Side-chain variants of a minibinder against a MIP18 family-like domain-containing protein

This site on a MIP18 family-like domain-containing protein mixes nonpolar side chains with acidic groups and exposed backbone, much of it in loops. A binder has to cover the nonpolar surface without leaving the neighboring polar groups short of partners.

Target sequence: MVTEEKIRAALKECYDPEIPVNIVDLGLIYDIRIDGDNVEVDMTLTAPGCPMHVPMSEDARQKIEAIDGVKSAKVNVVWDPPWSPERLSSDAKKALGFGA

Starting minibinder, 90 residues: GIEVYERLLERARNSFLTYLDTRDSRELLKVFREAAEAFKRDGYLPEYFRAKSAIDFAARNRDKHYGLRLLRIYAMIRRDLLERIEELRQ

Modelled complex:
Amino acid sequence: MVTEEKIRAALKECYDPEIPVNIVDLGLIYDIRIDGDNVEVDMTLTAPGCPMHVPMSEDARQKIEAIDGVKSAKVNVVWDPPWSPERLSSDAKKALGFGA
Amino acid sequence: GIEVYERLLERARNSFLTYLDTRDSRELLKVFREAAEAFKRDGYLPEYFRAKSAIDFAARNRDKHYGLRLLRIYAMIRRDLLERIEELRQ
Repeated sequence: MVTEEKIRAALKECYDPEIPVNIVDLGLIYDIRIDGDNVEVDMTLTAPGCPMHVPMSEDARQKIEAIDGVKSAKVNVVWDPPWSPERLSSDAKKALGFGA
Repeated sequence: GIEVYERLLERARNSFLTYLDTRDSRELLKVFREAAEAFKRDGYLPEYFRAKSAIDFAARNRDKHYGLRLLRIYAMIRRDLLERIEELRQ
């Protein structure tokens, strides 16, 4: 059974190429929509012209499609609302040295 | 040396926390630039050039994505400082 929990676990295997924190803990995942075996995710990145958004979104799509029971995955890159520091999880803050 | 890098690491952390609280990035950018110059001074030219390039771009492009750009610079500089500190301790 496809669940948001399983999707988030898969997305935690995806990392920013510069920041050693997974994209869930960075707060880059804005929405997860499940329709049976079909999954759609909205995620954000830096700017529309940033060359990293294609590899990062494709990595996320592949990780979701690898989940047992997922038939299709779509990852939309969105830029609104803009990312803000309040979206960092406590684990991300620790990894970045703010918990010490 | 190692003490300079350790001090820069602490100042970068504190400056980023100030940015999180106030959205004032002036001290953060100053510390980023000081770290880049320390890398240049010590002959770590790849670290210098990638830091300088990222800092200059972010300072000139303070659009709605500015916060995430600052986070990426912070993470890059923190990684490079930690690597140099570890190297020097051996």

Binder helix 1 lay against target Pro85, Gly97 and Phe98, while helix 4 met a surface that included target Ile19, Thr46, Trp83 and Leu96. Each step made one edit to the baseline, the best design up to that point. All structures, and every gain, loss or lack of change in binding, were computed rather than measured.

The first step, L68M, replaced a helix 4 leucine that rested against target Thr46 and Trp83. This variant's predicted binding was stronger than that of the starting design, and it became the baseline. Met68 kept both partners, although binder Arg72 lost its packing against target Glu18. The longer, more flexible methionine may have fitted the same surface better.

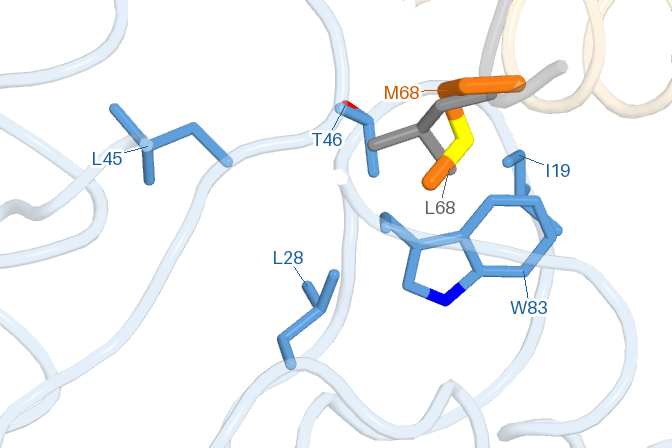
L68M near target Ile19, Thr46 and Trp83, with the old side chain gray, the new one orange and target residues blue. Here and below, any dashes link polar atoms that lie close in one sampled model; the description keeps to bonds found in a majority of the models.

F16M changed a helix 1 phenylalanine in contact with target Phe98. By the prediction, the binder might well bind just as before, and the baseline stood. Met16 still met Phe98, which binder Leu20 now also reached, suggesting that this contact did not require an aromatic ring.

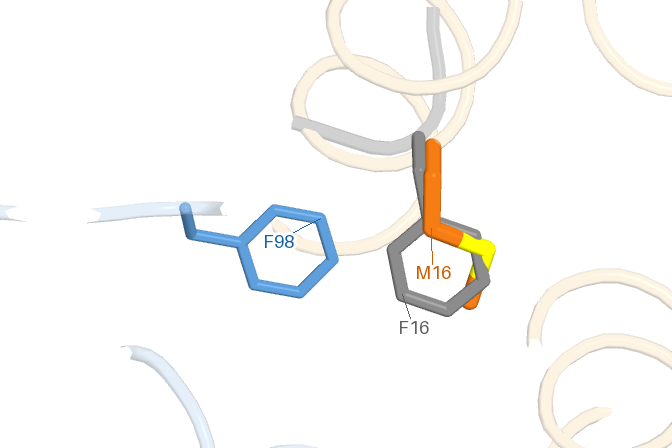
F16M beside target Phe98.

L71V shortened a helix 4 residue that touched target Ile19 and Trp83. The modeled complex suggested much looser binding, and the edit was dropped. Val71 reached only Trp83. Binder Tyr19 gained contact with target Pro85, and binder Arg72 a salt bridge to target Asp16, but these apparently could not replace a side chain spanning both nonpolar partners.

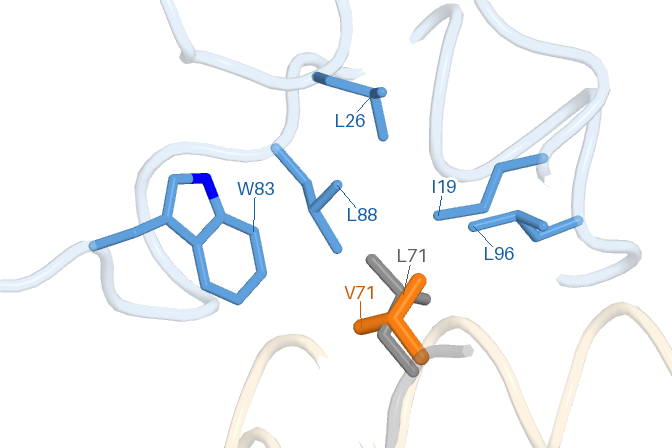
L71V with target Ile19, Trp83 and Leu96.

A75W put tryptophan in place of a helix 4 alanine lying against target Ile19. Predicted binding was sharply down, so alanine stayed. Trp75 touched target Ile19, Pro20 and Leu96 and hydrogen-bonded to the Glu18 backbone. Among other shifts, binder Arg72 lost contact with Ile19. Despite its added contacts, the bulky ring probably disturbed the close fit of the helix.

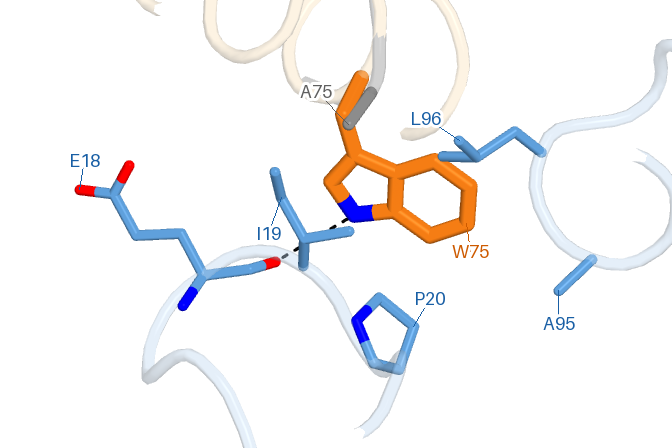
A75W with target Glu18, Ile19, Pro20 and Leu96.

R78G removed a helix 4 side chain that lay against target Leu96 and hydrogen-bonded to its backbone. The variant's computed binding was weaker than the baseline's, and it was set aside. Gly78 had no stable contact with the target, though binder Tyr19, Leu20 and Leu71 gained some. Losing the Leu96 interactions was the likely cost, perhaps compounded by glycine's low helix propensity.

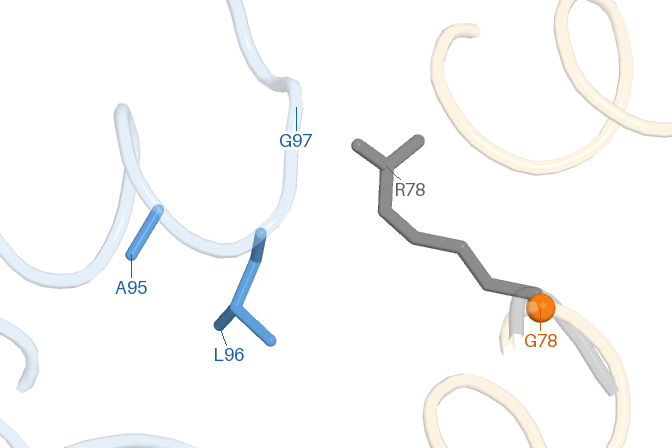
R78G near target Ala95, Leu96 and Gly97.

L17M exchanged a helix 1 leucine that adjoined target Phe98. With this edit, the binder was expected to hold the target about as well as before, and leucine was retained. Met17 made the same contact, consistent with one nonpolar chain standing in for another.

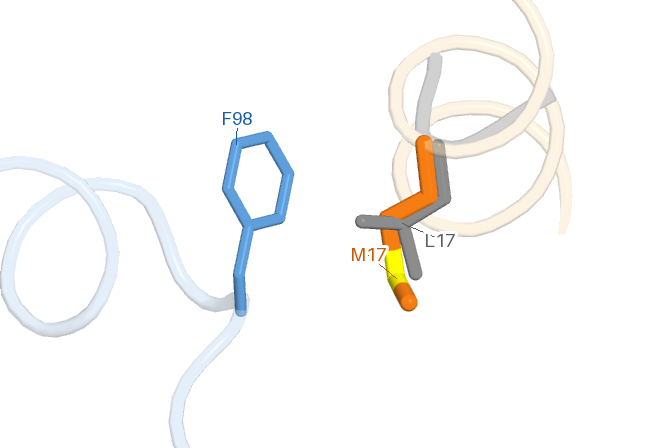
L17M beside target Phe98.

R78N substituted a short amide for the arginine bonded to the backbone of target Leu96. The model pointed to looser binding, and the baseline was unchanged. Asn78 only grazed Leu96. Asparagine can donate hydrogen bonds, but it presumably lacked the reach to do so here.

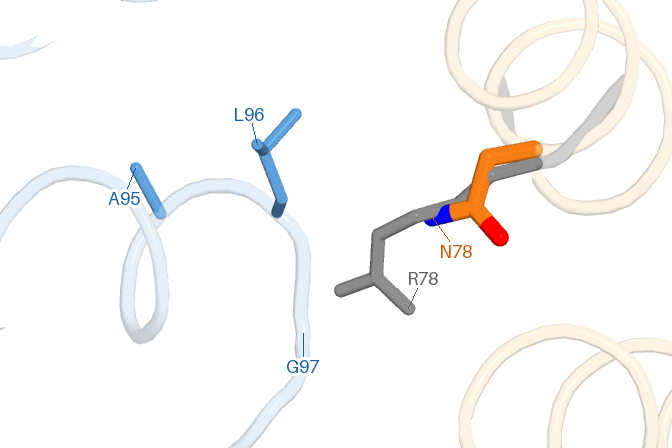
R78N near target Ala95, Leu96 and Gly97.

R13K altered a helix 1 arginine lying over target Gly97 and Phe98. Predicted binding was flat, and the edit was not carried forward. Lys13 kept both contacts, so either long, positively charged side chain seemed adequate.

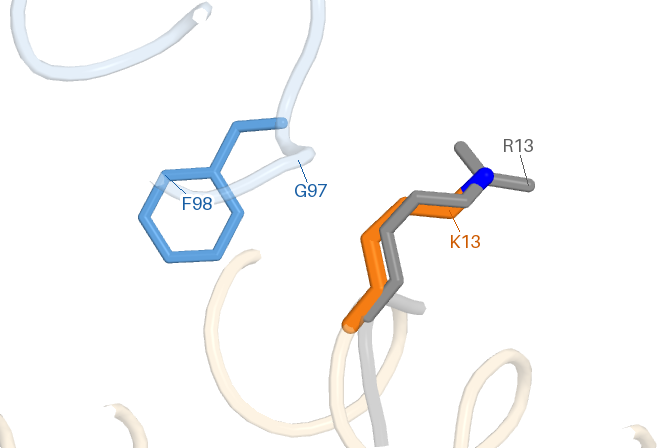
R13K with target Gly97 and Phe98.

F16Y added a hydroxyl to the helix 1 ring that met target Phe98. Binding of this variant was computed to be on par with the baseline, which stayed in place. Tyr16 preserved the contact, and its hydroxyl appeared to bring neither benefit nor penalty.

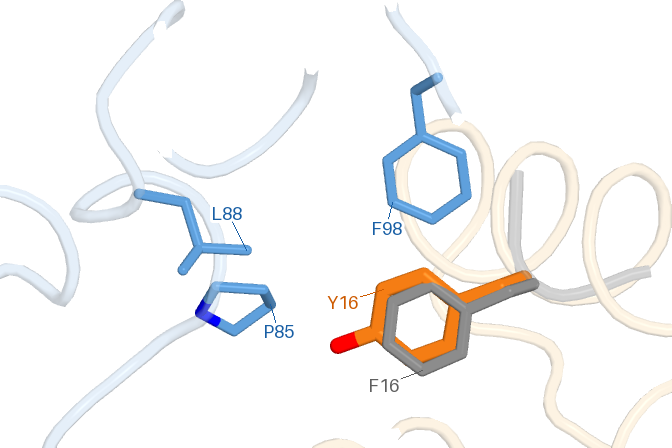
F16Y with target Pro85, Leu88 and Phe98.

R78K placed lysine where arginine had touched target Leu96 and bonded to its backbone. The binder was predicted to bind less avidly, and the edit was discarded. Lys78 merely brushed target Ala95, Leu96 and Gly97, without the hydrogen bond. Positive charge alone seemed insufficient, probably because arginine's longer reach and flat guanidinium group suited this backbone better.

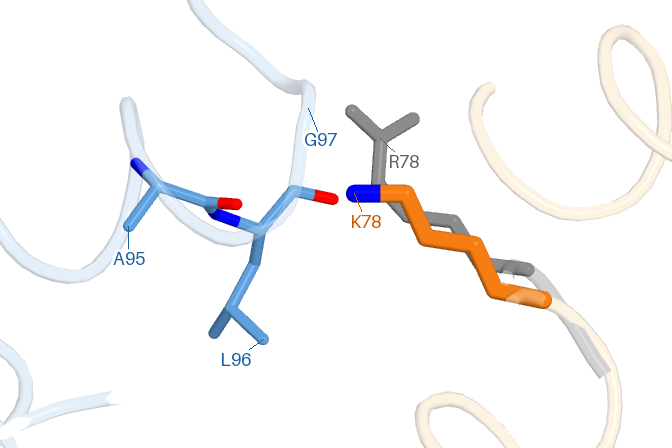
R78K near target Ala95, Leu96 and Gly97.

R72M neutralized a helix 4 arginine that, in the baseline, formed a salt bridge with target Glu18 and lay against Ile19 and Thr46. The modeled complex indicated weaker binding, so arginine remained. Met72 touched all three residues but could not form the salt bridge, implying that charge mattered beside this acidic loop.

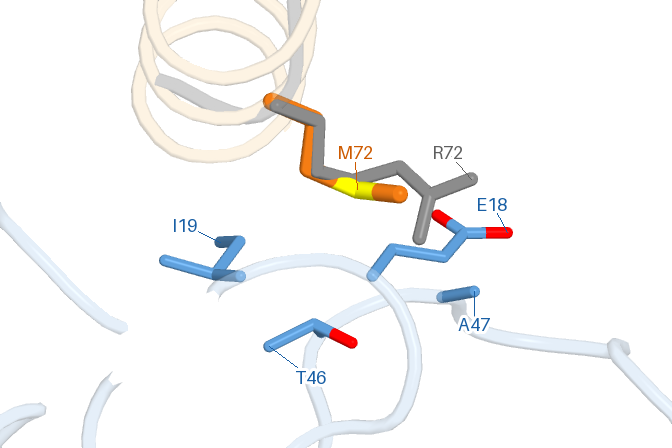
R72M with target Glu18, Ile19 and Thr46.

R78Y introduced an aromatic ring in place of the arginine engaging target Leu96. Computed binding was down, and the baseline held. Tyr78 rested on target Leu96 and Gly97 but made no backbone hydrogen bond. That loss was shared by glycine, asparagine and lysine at this position, making it the likeliest common cause.

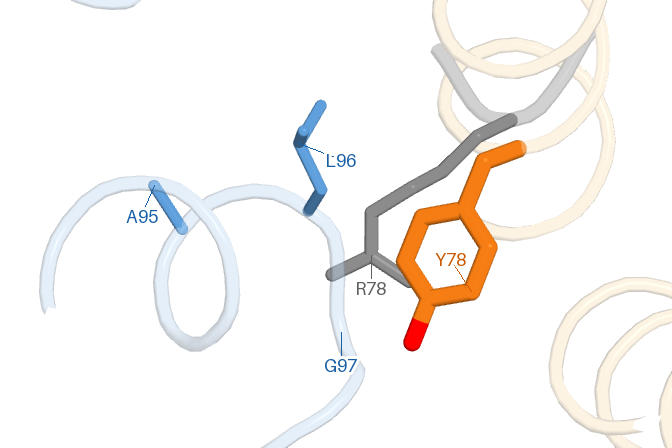
R78Y near target Ala95, Leu96 and Gly97.

L17I moved the branch point of the helix 1 leucine touching target Phe98. The variant's predicted binding roughly matched the baseline's, and it was not adopted. Ile17 only skimmed Phe98, and binder Arg13 lost contact with that ring while binder Leu20 gained it. These shifts may have offset one another.

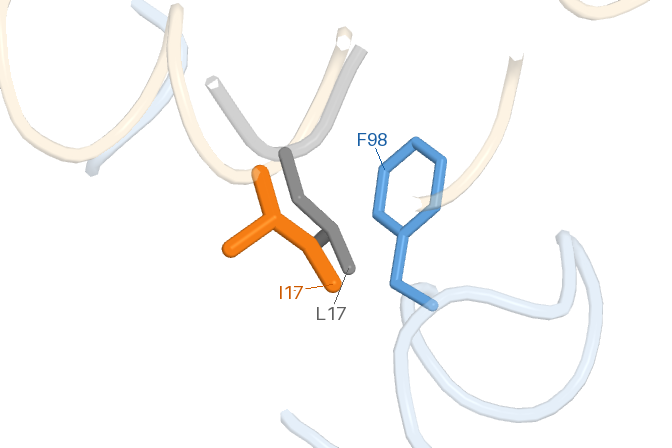
L17I beside target Phe98.

H65S shrank a helix 4 histidine that sat against target Pro48. With serine, the binder was expected to bind less tightly, and histidine was kept. Ser65 hydrogen-bonded to the backbone of target Thr46, and binder Arg72 paired with target Asp16. Neither seemed to make up for losing the ring against the proline.

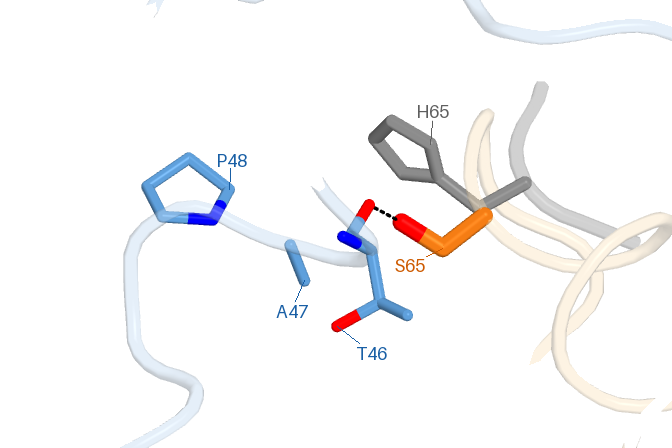
H65S with target Thr46, Ala47 and Pro48.

F16D put a carboxylate in place of the helix 1 ring adjoining target Phe98. The model suggested greatly loosened binding, and the edit was rejected. Asp16 made no lasting target contact, and binder Arg23 lost its salt bridge to target Glu86. Unlike methionine or tyrosine, a short charged group was probably unable to cover this nonpolar patch.

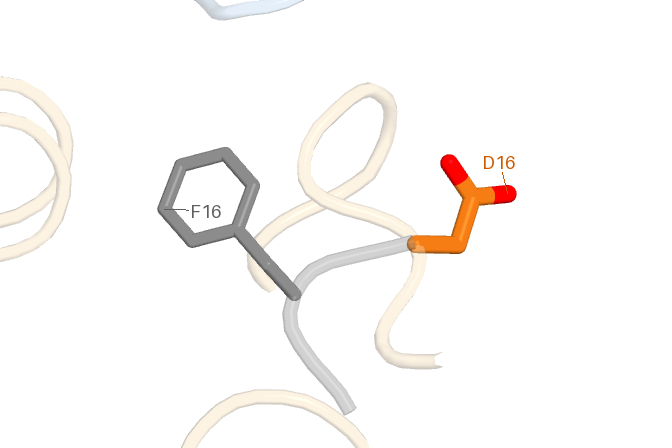
F16D, with the old binder laid onto the new pose and no target residue close enough to be drawn.

H65L gave an aliphatic side chain to the helix 4 position where histidine met target Pro48. Predicted binding fell, leaving the baseline as it was. Leu65 still touched Pro48, and binder Arg72 gained interactions with target Asp16 and Glu18, so the contacts did not explain the result. Histidine's flat shape or polarity may have mattered.

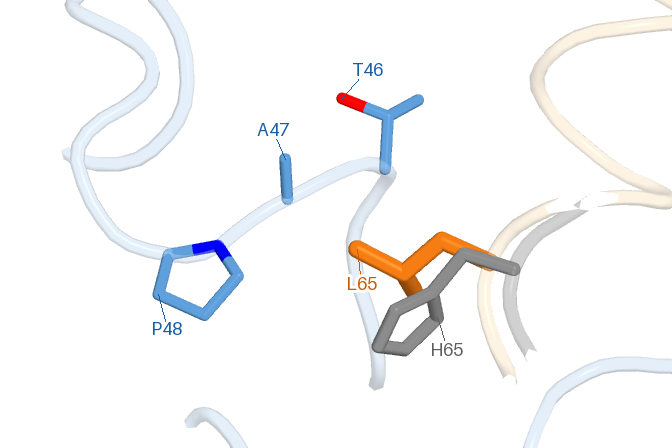
H65L with target Thr46, Ala47 and Pro48.

L20M replaced a helix 1 leucine resting on target Pro85. This variant's computed binding was stronger than the baseline's, and it became the new baseline, retaining L68M. Met20 had the same partner. A closer fit of the unbranched chain was plausible, though no new contact accounted for the gain.

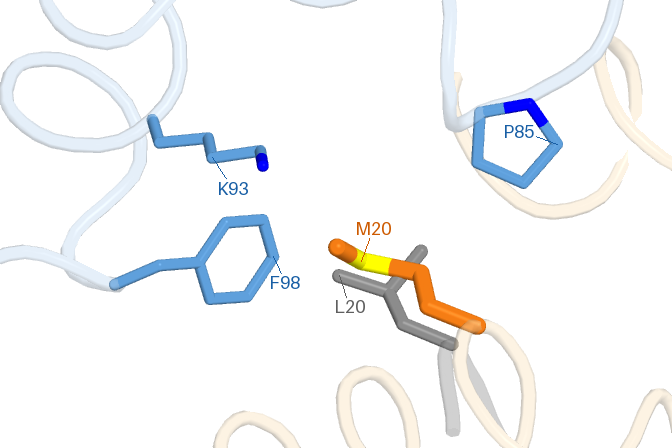
L20M with target Pro85, Lys93 and Phe98.

R72E reversed the charge of the helix 4 arginine that paired with target Glu18, lay against Ile19 and Thr46, and hydrogen-bonded to Thr46. The binder was predicted to bind less avidly than the new baseline, and the edit was dropped. Glu72 kept only the Ile19 contact and sat near target Asp16, where like charges probably repelled.

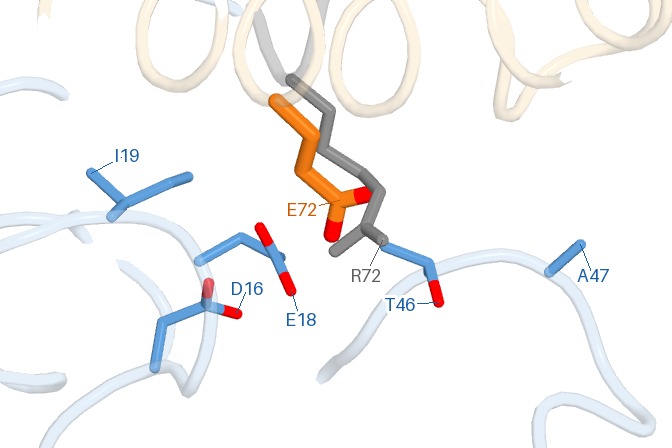
R72E with target Asp16, Glu18, Ile19 and Thr46.

The best design overall carried L20M and L68M. Its predicted binding was far stronger than that of the starting design, and its interface was modeled with confidence.

Final sequence: GIEVYERLLERARNSFLTYMDTRDSRELLKVFREAAEAFKRDGYLPEYFRAKSAIDFAARNRDKHYGMRLLRIYAMIRRDLLERIEELRQ

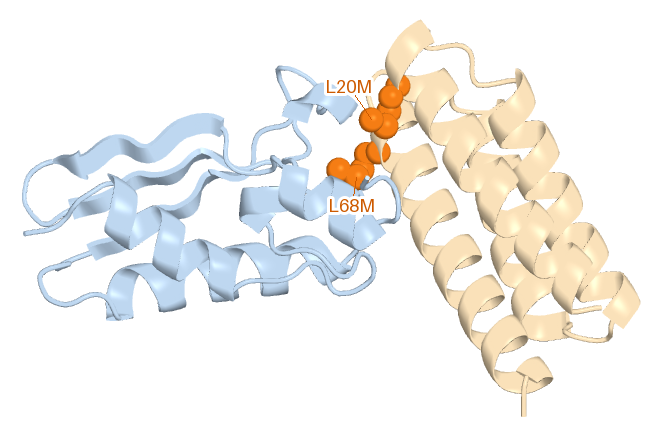
The whole final complex, with the target pale blue, the binder pale orange and the L20M and L68M side chains as orange spheres.

For this target, the predictions favored a closely fitted helix 4, with leucine at 71 spanning target Ile19 and Trp83, a small alanine at 75, and histidine at 65 against target Pro48. They favored arginine at 72, beside the acidic loop, and at 78, within reach of the target's Leu96 backbone. Methionine was preferred to leucine at 68, against target Thr46 and Trp83, and at 20, against target Pro85. Binder Arg23, Lys64 and Tyr74 made polar contacts with target Glu86, Asp80 and the Leu96 backbone, respectively, but were never edited.

Around target Phe98 the predictions allowed more latitude, accepting phenylalanine, tyrosine or methionine at binder position 16, leucine, isoleucine or methionine at 17, and arginine or lysine at 13. They disfavored an acidic residue at 16, a shorter chain at 71 and a bulky ring at 75 most strongly, followed by loss of the positive charge at 72, the histidine at 65 or the backbone hydrogen bond from 78.